Single substitutions in a nanobody against the anti-sigma F factor antagonist

Target, the anti-sigma F factor antagonist from Eubacteriales: MDKVQLKYETNNNTLIVELEGELDHHVAEDIRIELDDIIERKRIRNLIFDMGLLHFMDSSGIGVIMGRYKNISKLGGKVAVVEVPDKIDKIFTLAGLYRIVEKYQNKREAINRM

Starting binder, a 124-residue nanobody: AVQLQASGGGFVQPGGSLRLSCAASGFTPDINKMGWFRQAPGKEREFVSYIYLLTGKTYYEDSVKGRFTISRDNSKNTVYLQMNSLRAEDTATYYCAASDGYLNTNPLRMFDYWGQGTQVTVSS

Predicted structure:
């Protein structure tokens, strides 16, 4: 059984990343490298993380999101999270993540409102 | 569709070296990684190495670290596998593979495009 999986889709200059499985320190660097490659290669300016299939995250995962926010915001873009499970939402709230990233119900809402 | 042509296999004595090449054609704009896998008769296909085409970041299976080196030449749409200090257990068909931006902790599930392979035989 796979520990983590990322799938991608693009809408203009917005990248939608579907996270599945567990996002922890074992995979965080690999995810960071993969995301930075796609963001540069496809000239991405906005980023949506779809959390609907994510069932675990630690502080390394917060770091992945915050690092992409830092880079995307330098380009004038936005970062959002969607489909956030209740357990993950509590982690995001305690980490103060919603001060810098936006939360929407689903990716369609995020694309429309960002 | 992406087409991958692997070459450079052959017969070599233990301790010898070989250099494999994989030329890609019919590229889609989404290919971001290329790599090498191998399969010995009666065994499952196993991960050897892959490289990110943009940055050159590399990954290796533990048993080949220090002996094998993956590299790329983006001007030729080609990746290479330099295999040094070859051993009998390295005998296998080596397959080139490519990925279009899909990440999975199981490397076999990251690659959707596969070449036909090239035979490497290490024997005295």
């Amino acid at each position: 059984m796979d520990k983590v999986q990322l799938k991608y889709e693009t809408n203009n200059n917005t990248l939608i990343v579907e996270l599945e499985g567990e996002l922890d320190h074992h995979v965080a660097e690999d995810i960071r490298i993969e995301l930075d490659d796609i963001i540069e290669r496809k000239r991405i300016r906005n980023l949506i993380f779809d959390m609907g299939l994510l069932h675990f995250m630690d502080s390394s995962g917060i770091g992945v999101i915050m690092g992409r926010y830092k880079n995307i915001s330098k380009l004038g873009g936005k970062v959002a999270v969607v489909e956030v499970p209740d357990k993950i939402d509590k982690i995001f709230t305690l980490a103060g993540l919603y001060r810098i990233v936006e939360k929407y119900q689903n990716k369609r809402e995020a694309i429309n409102r960002m | 569709a992406v087409q991958l042509q692997a070459s450079g296999g052959g017969f070599v004595q233990p301790g010898g070296s070989l250099r494999l090449s994989c030329a890609a054609s019919g590229f889609t704009p989404d290919i971001n990684k290329m790599g090498w896998f191998r399969q010995a008769p009666g065994k499952e296909r196993e991960f050897v190495s892959y490289i990110y085409l943009l940055t050159g970041k590399t990954y290796y299976e533990d048993s080949v670290k220090g002996r094998f080196t993956i590299s790329r030449d983006n001007s030729k749409n080609t990746v290479y596998l330099q295999m040094n200090s070859l051993r009998a257990e390295d005998t296998a068909t080596y397959y080139c593979a490519a990925s279009d931006g899909y990440l999975n902790t199981n490397p076999l599930r990251m690659f959707d495009y596969w070449g036909q392979g090239t035979q490497v035989t290490v024997s005295s």

The site combined the target's N-terminal loop and strand, from Asp2 to Tyr8, with a largely charged helical face running from Asp30 to Lys42. The nanobody's CDR1 and CDR2 faced the helix, while CDR3 lay along the strand. Numbering is sequential along each chain and follows no antibody scheme.

All structures and changes in binding were computed, not measured. Each candidate carried one substitution and was compared with the parent sequence, meaning the best design up to that point.

1. R109K: predicted binding held about steady. Arg109 in CDR3 formed a salt bridge with target Asp2, and lysine preserved it while also resting against that residue. Either positive side chain appeared to serve, and the parent sequence kept arginine.

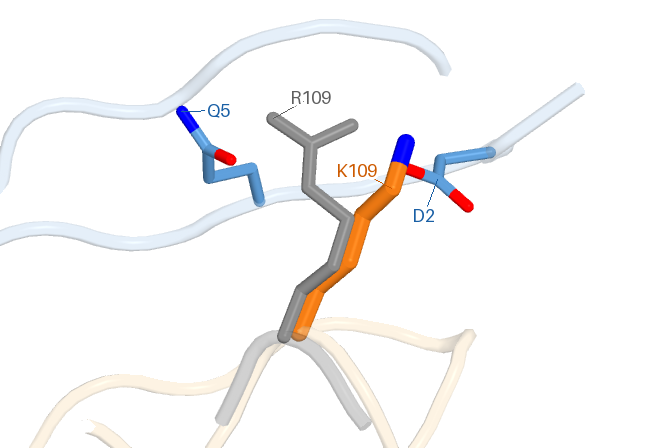
R109K beside target Asp2 and Gln5, with the old side chain gray, the new one orange and target residues blue. Dashes in these pictures mark polar contacts in a single prediction; only those that persist from model to model count as bonds in the text.

2. Y52M made predicted binding far weaker. Tyr52 in CDR2 lay against target Ile33, Glu34 and Asp37 and hydrogen-bonded to Glu34. The methionine variant could not be placed reliably, so blaming the missing ring or hydroxyl was only an inference.

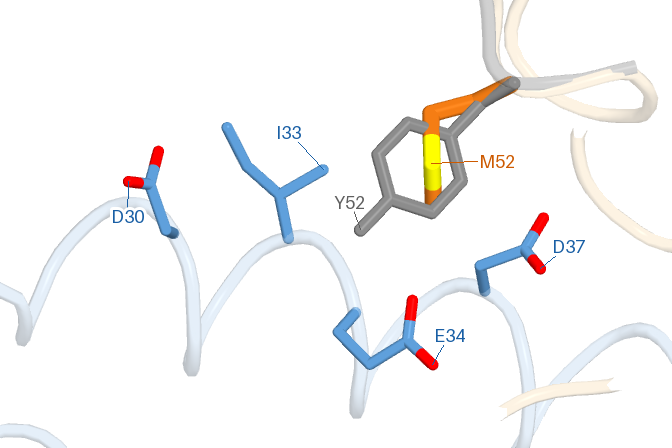
Y52M near target Asp30, Ile33, Glu34 and Asp37.

3. The T105S variant was expected to keep roughly the affinity of the parent sequence. Thr105 in CDR3 nestled against target Lys3 and Val4 and hydrogen-bonded to their backbone. Serine lost the packing but still bonded to both, suggesting that threonine's methyl group added little. The substitution was not adopted.

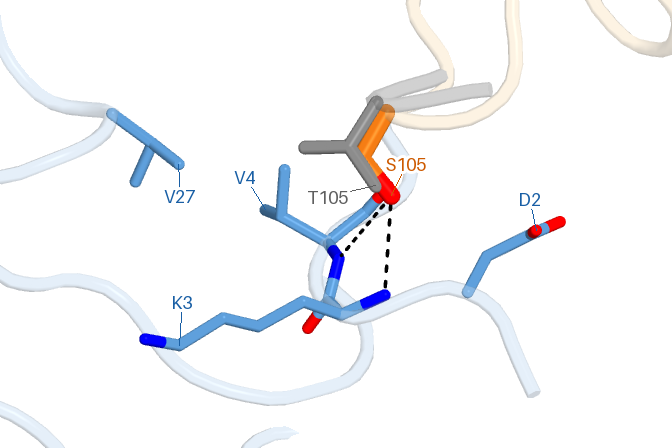
T105S with target Asp2, Lys3, Val4 and Val27.

4. L103I strongly destabilized the modelled complex. Leu103 in CDR3 made a backbone-to-backbone hydrogen bond with target Leu6, and its side chain sat between strand and helix against Leu6, Ile31 and Glu34. Isoleucine gave no dependable binding geometry. It branches closer to the backbone than leucine does, which may have suited this space poorly.

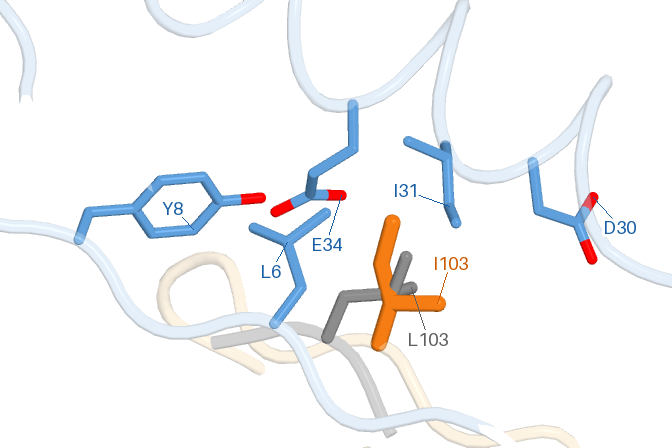
L103I among target Leu6, Tyr8, Ile31 and Glu34.

5. Carrying T105Y, the nanobody was predicted to be a far weaker binder. Threonine had fitted closely against the backbone of target Lys3 and Val4, whereas the variant's position on the target was uncertain. Since serine was tolerated, tyrosine was probably too large to place its hydroxyl in the same way.

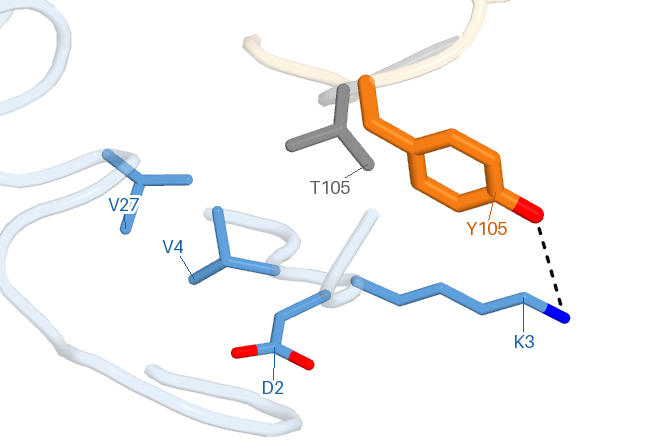
T105Y beside target Asp2, Lys3, Val4 and Val27.

6. Y102L: computed binding deteriorated. Tyr102 in CDR3 lay along target Gln5, Leu6 and Lys7, with a hydrogen bond to Gln5. No trustworthy arrangement emerged for leucine, which cannot make that side-chain bond and may have covered the strand less well than a flat ring.

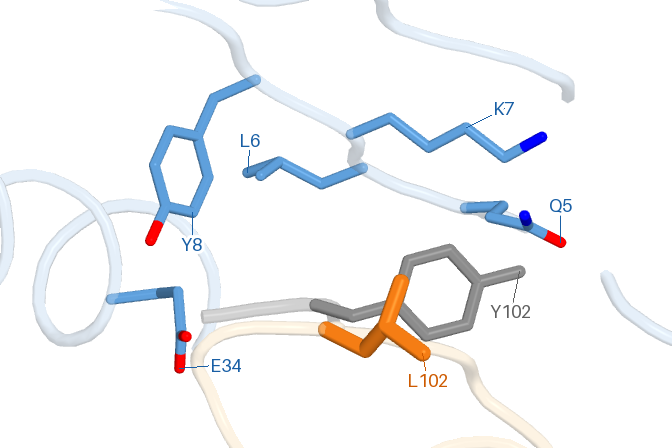
Y102L alongside target Gln5, Leu6, Lys7 and Tyr8.

7. Y52N made modelled binding much weaker. The variant's contacts could not be established, but asparagine was plausibly too short to reproduce tyrosine's coverage of target Ile33, Glu34 and Asp37. Polarity alone did not appear sufficient here.

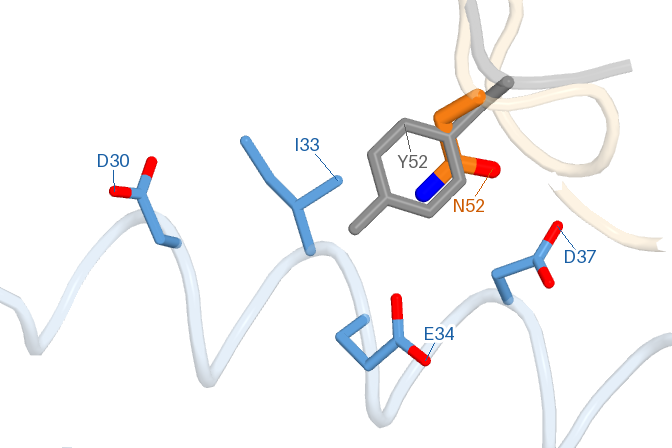
Y52N laid onto the earlier design's pose, with target Asp30, Ile33, Glu34 and Asp37.

8. The Y52L variant was predicted to lose a great deal of affinity. Leucine offered hydrophobic bulk toward target Ile33 but nothing to replace tyrosine's hydrogen bond to Glu34. That explanation remained tentative because the modelled complex was unreliable.

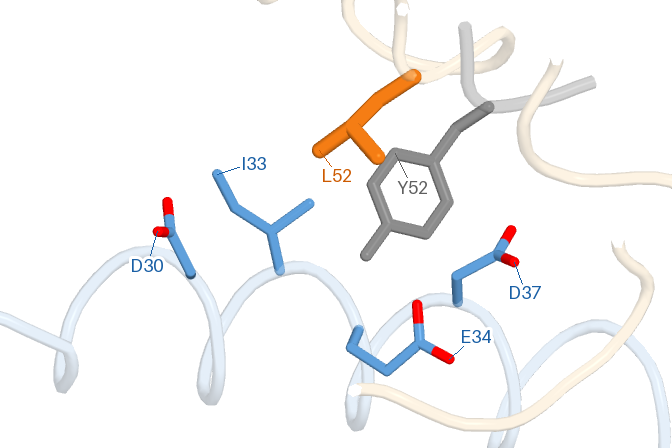
Y52L facing target Asp30, Ile33, Glu34 and Asp37.

9. L54Y left the predicted stability of the complex about unchanged. Leu54 in CDR2 touched target Glu40. Tyrosine kept that contact, added a hydrogen bond to it and reached target Arg41, while binder Asn32 lost its packing against Arg41. These changes may have offset each other, and leucine stayed.

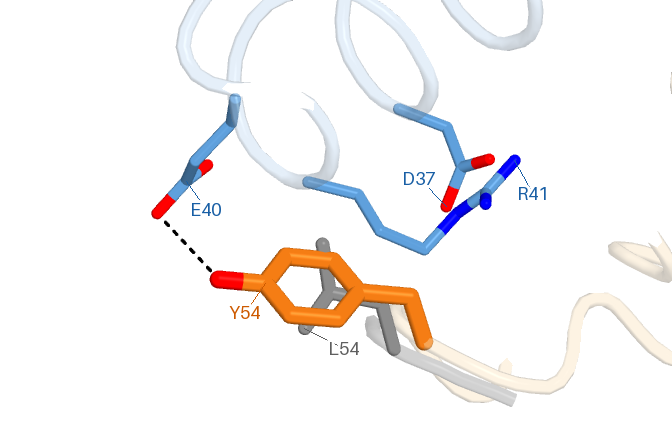
L54Y near target Asp37, Glu40 and Arg41.

10. With P29Y, the nanobody was expected to bind about as well as the parent sequence. The backbone of Pro29 in CDR1 had hydrogen-bonded to target Arg41, whereas tyrosine only grazed Arg41 and Lys42. That bond seemed dispensable, but tyrosine brought no advantage and was not kept.

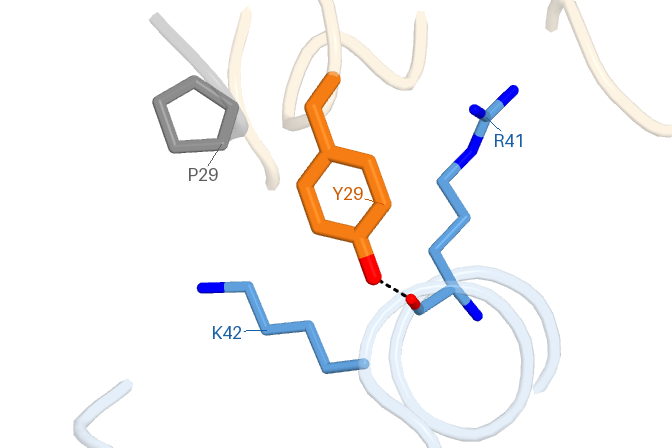
P29Y beside target Arg41 and Lys42.

11. T55R: predicted binding improved greatly. Thr55 in CDR2 had no persistent contact with the target, while arginine formed a salt bridge with target Glu40. A long, positive side chain reaching an acidic helix was a plausible explanation, although removing threonine could also have mattered. This candidate became the parent sequence.

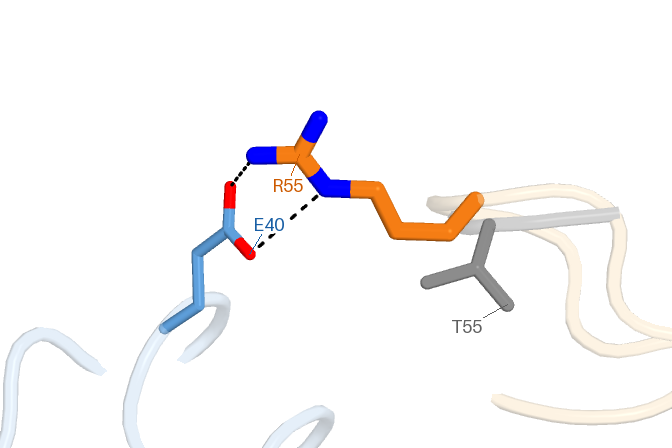
T55R with target Glu40.

12. Y52F made computed binding far weaker than that of the new parent sequence. Phenylalanine retained the ring that had covered target Ile33, Glu34 and Asp37, and lacked only the hydroxyl that bonded to Glu34. This pointed to the hydroxyl as important, though the variant could not be positioned with confidence.

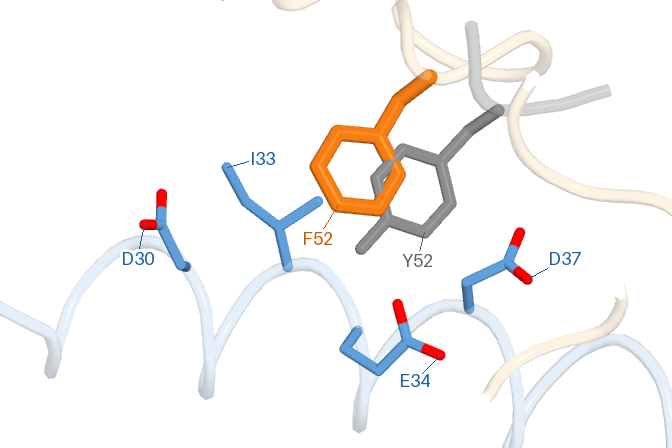
Y52F near target Asp30, Ile33, Glu34 and Asp37.

13. The N104M variant was expected to lose affinity. In this parent sequence, Asn104 in CDR3 hydrogen-bonded to target Gln5, whereas methionine merely leaned against it. Neighbouring binder Thr105 also lost its backbone pairing and packing with target Val4. New contacts from binder Pro29 to target Arg41 and from binder Leu103 to target Asp30 apparently did not compensate for the disturbance along the strand.

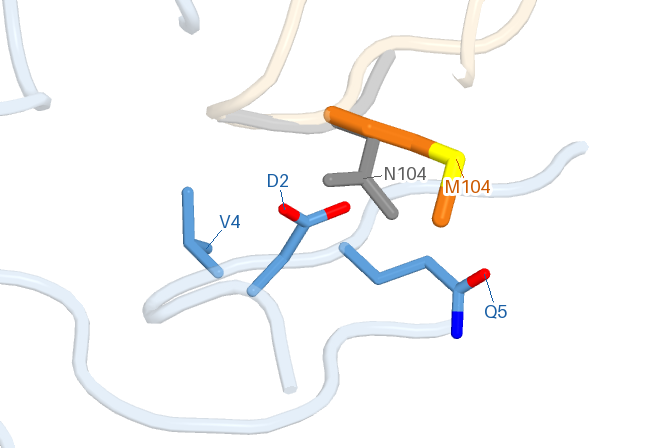
N104M alongside target Asp2, Val4 and Gln5.

14. L103Y stabilized the modelled complex. Tyrosine preserved leucine's backbone bond to target Leu6 and its packing against Leu6, Ile31 and Glu34. Elsewhere, binder Thr105 gained contact with target Val27, and binder Asn32 lost its hydrogen bond to target Glu34. The ring may have filled the space between strand and helix better, but the contacts did not clearly explain the gain. L103Y joined T55R in the parent sequence.

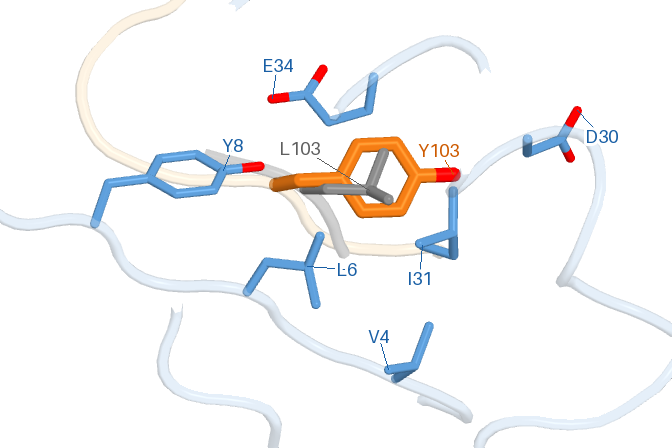
L103Y among target Val4, Leu6, Tyr8, Asp30, Ile31 and Glu34.

15. Carrying Y52N on this updated background, the nanobody was predicted to be a far weaker binder. Asparagine still touched target Ile33 and Asp37 but lost both the packing and the hydrogen bond to Glu34. Binder Ile31, Asn32 and Leu54 gained contacts with target Arg41, Glu34 and Asp37, respectively, without making up the loss.

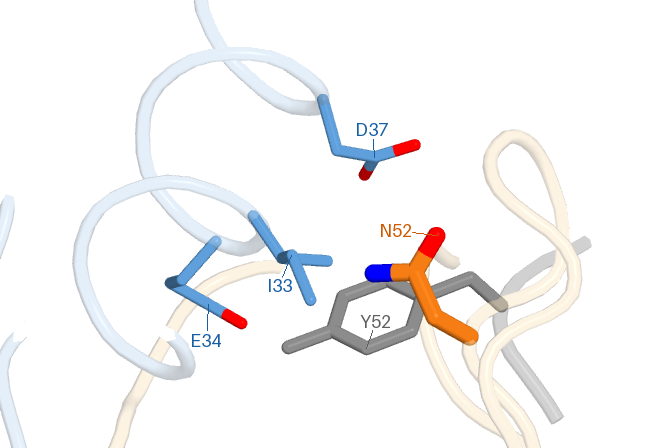
Y52N facing target Ile33, Glu34 and Asp37.

16. R55G: predicted binding stayed about level. Glycine gave up the salt bridge to target Glu40 and made no lasting contact of its own, so the bridge alone could not readily explain the earlier gain from T55R. Perhaps threonine had been unfavorable in this loop, or the bridge mattered less once binder Tyr103 was present. Arginine was retained.

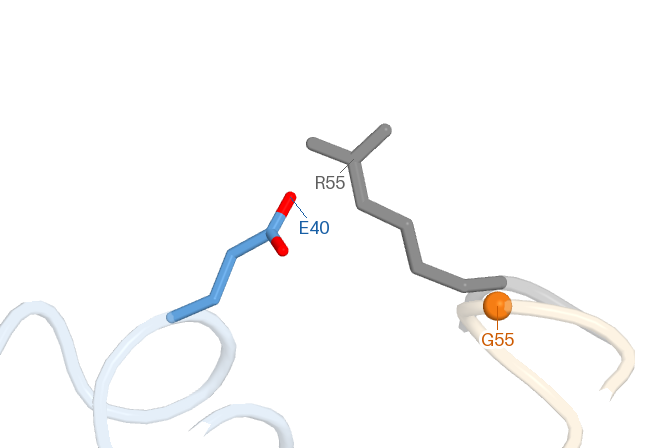
R55G with target Glu40.

17. Y59V made modelled binding weaker. Tyr59 in CDR2 rested against target Asp30 and hydrogen-bonded to it, while valine made no consistent contact with the target. A short, nonpolar side chain probably lacked both the reach and the chemistry for this carboxylate.

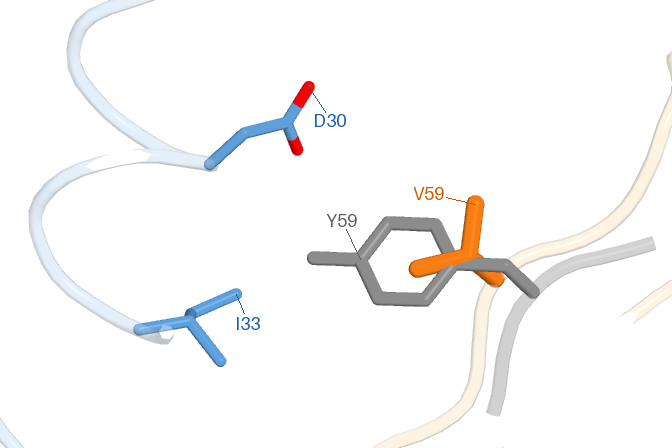
Y59V near target Asp30 and Ile33.

18. The Y52F variant of the current parent sequence was predicted to lose much of its affinity. Phenylalanine still covered target Ile33, Glu34 and Asp37, but its hydrogen bond to Glu34 was gone. Binder Asn32 gained a bond to that glutamate and binder Tyr103 touched target Asp30, while target Asp2 lost its contacts with binder Asn104 and its packing with binder Arg109. With the ring contacts preserved, the missing hydroxyl was the likeliest root of the loss.

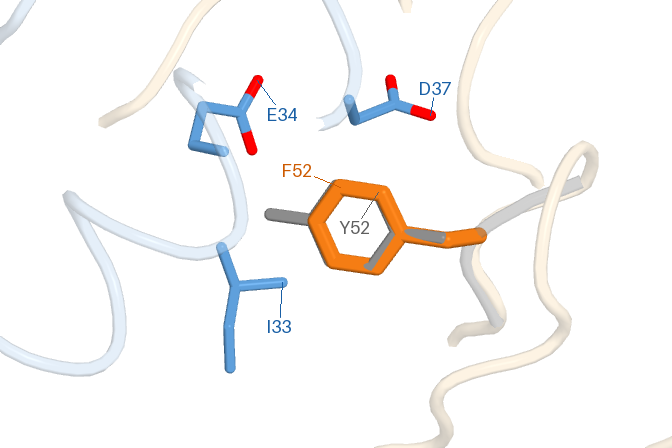
Y52F beside target Ile33, Glu34 and Asp37.

The best design overall was candidate 14, which carried T55R and L103Y and was predicted to bind far better than the starting nanobody, with a confidently modelled interface.

Final sequence: AVQLQASGGGFVQPGGSLRLSCAASGFTPDINKMGWFRQAPGKEREFVSYIYLLRGKTYYEDSVKGRFTISRDNSKNTVYLQMNSLRAEDTATYYCAASDGYYNTNPLRMFDYWGQGTQVTVSS

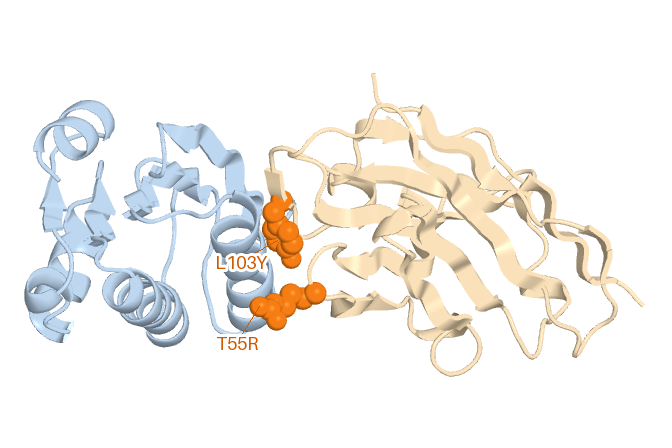
The whole final complex, with the target pale blue, the binder pale orange and the side chains introduced by T55R and L103Y as orange spheres.

Against the target's helix, the predictions favored tyrosines that combined ring packing with a hydrogen bond to a carboxylate. Binder Tyr52, facing target Glu34, was the clearest case, since methionine, asparagine, leucine and even phenylalanine all fared far worse. Binder Tyr59, facing target Asp30, was likewise preferred to valine.

Along the target's strand, the predictions favored a CDR3 that kept its backbone bonds to target Val4 and Leu6. At binder position 103, tyrosine was preferred to leucine, and isoleucine was one to avoid. Position 105 suited a small hydroxyl-bearing residue, threonine or serine, and did not tolerate tyrosine. Binder Tyr102 and Asn104 both did better than the nonpolar replacements tried.

The edges were more permissive in the models. The binder accepted arginine or lysine at 109, leucine or tyrosine at 54, and proline or tyrosine at 29. At 55, arginine was strongly favored over threonine, although glycine later did about as well. The salt bridges from binder Asp30 to target Lys42 and from binder Lys33 to target Glu34 persisted in the final model, but their contribution was never tested.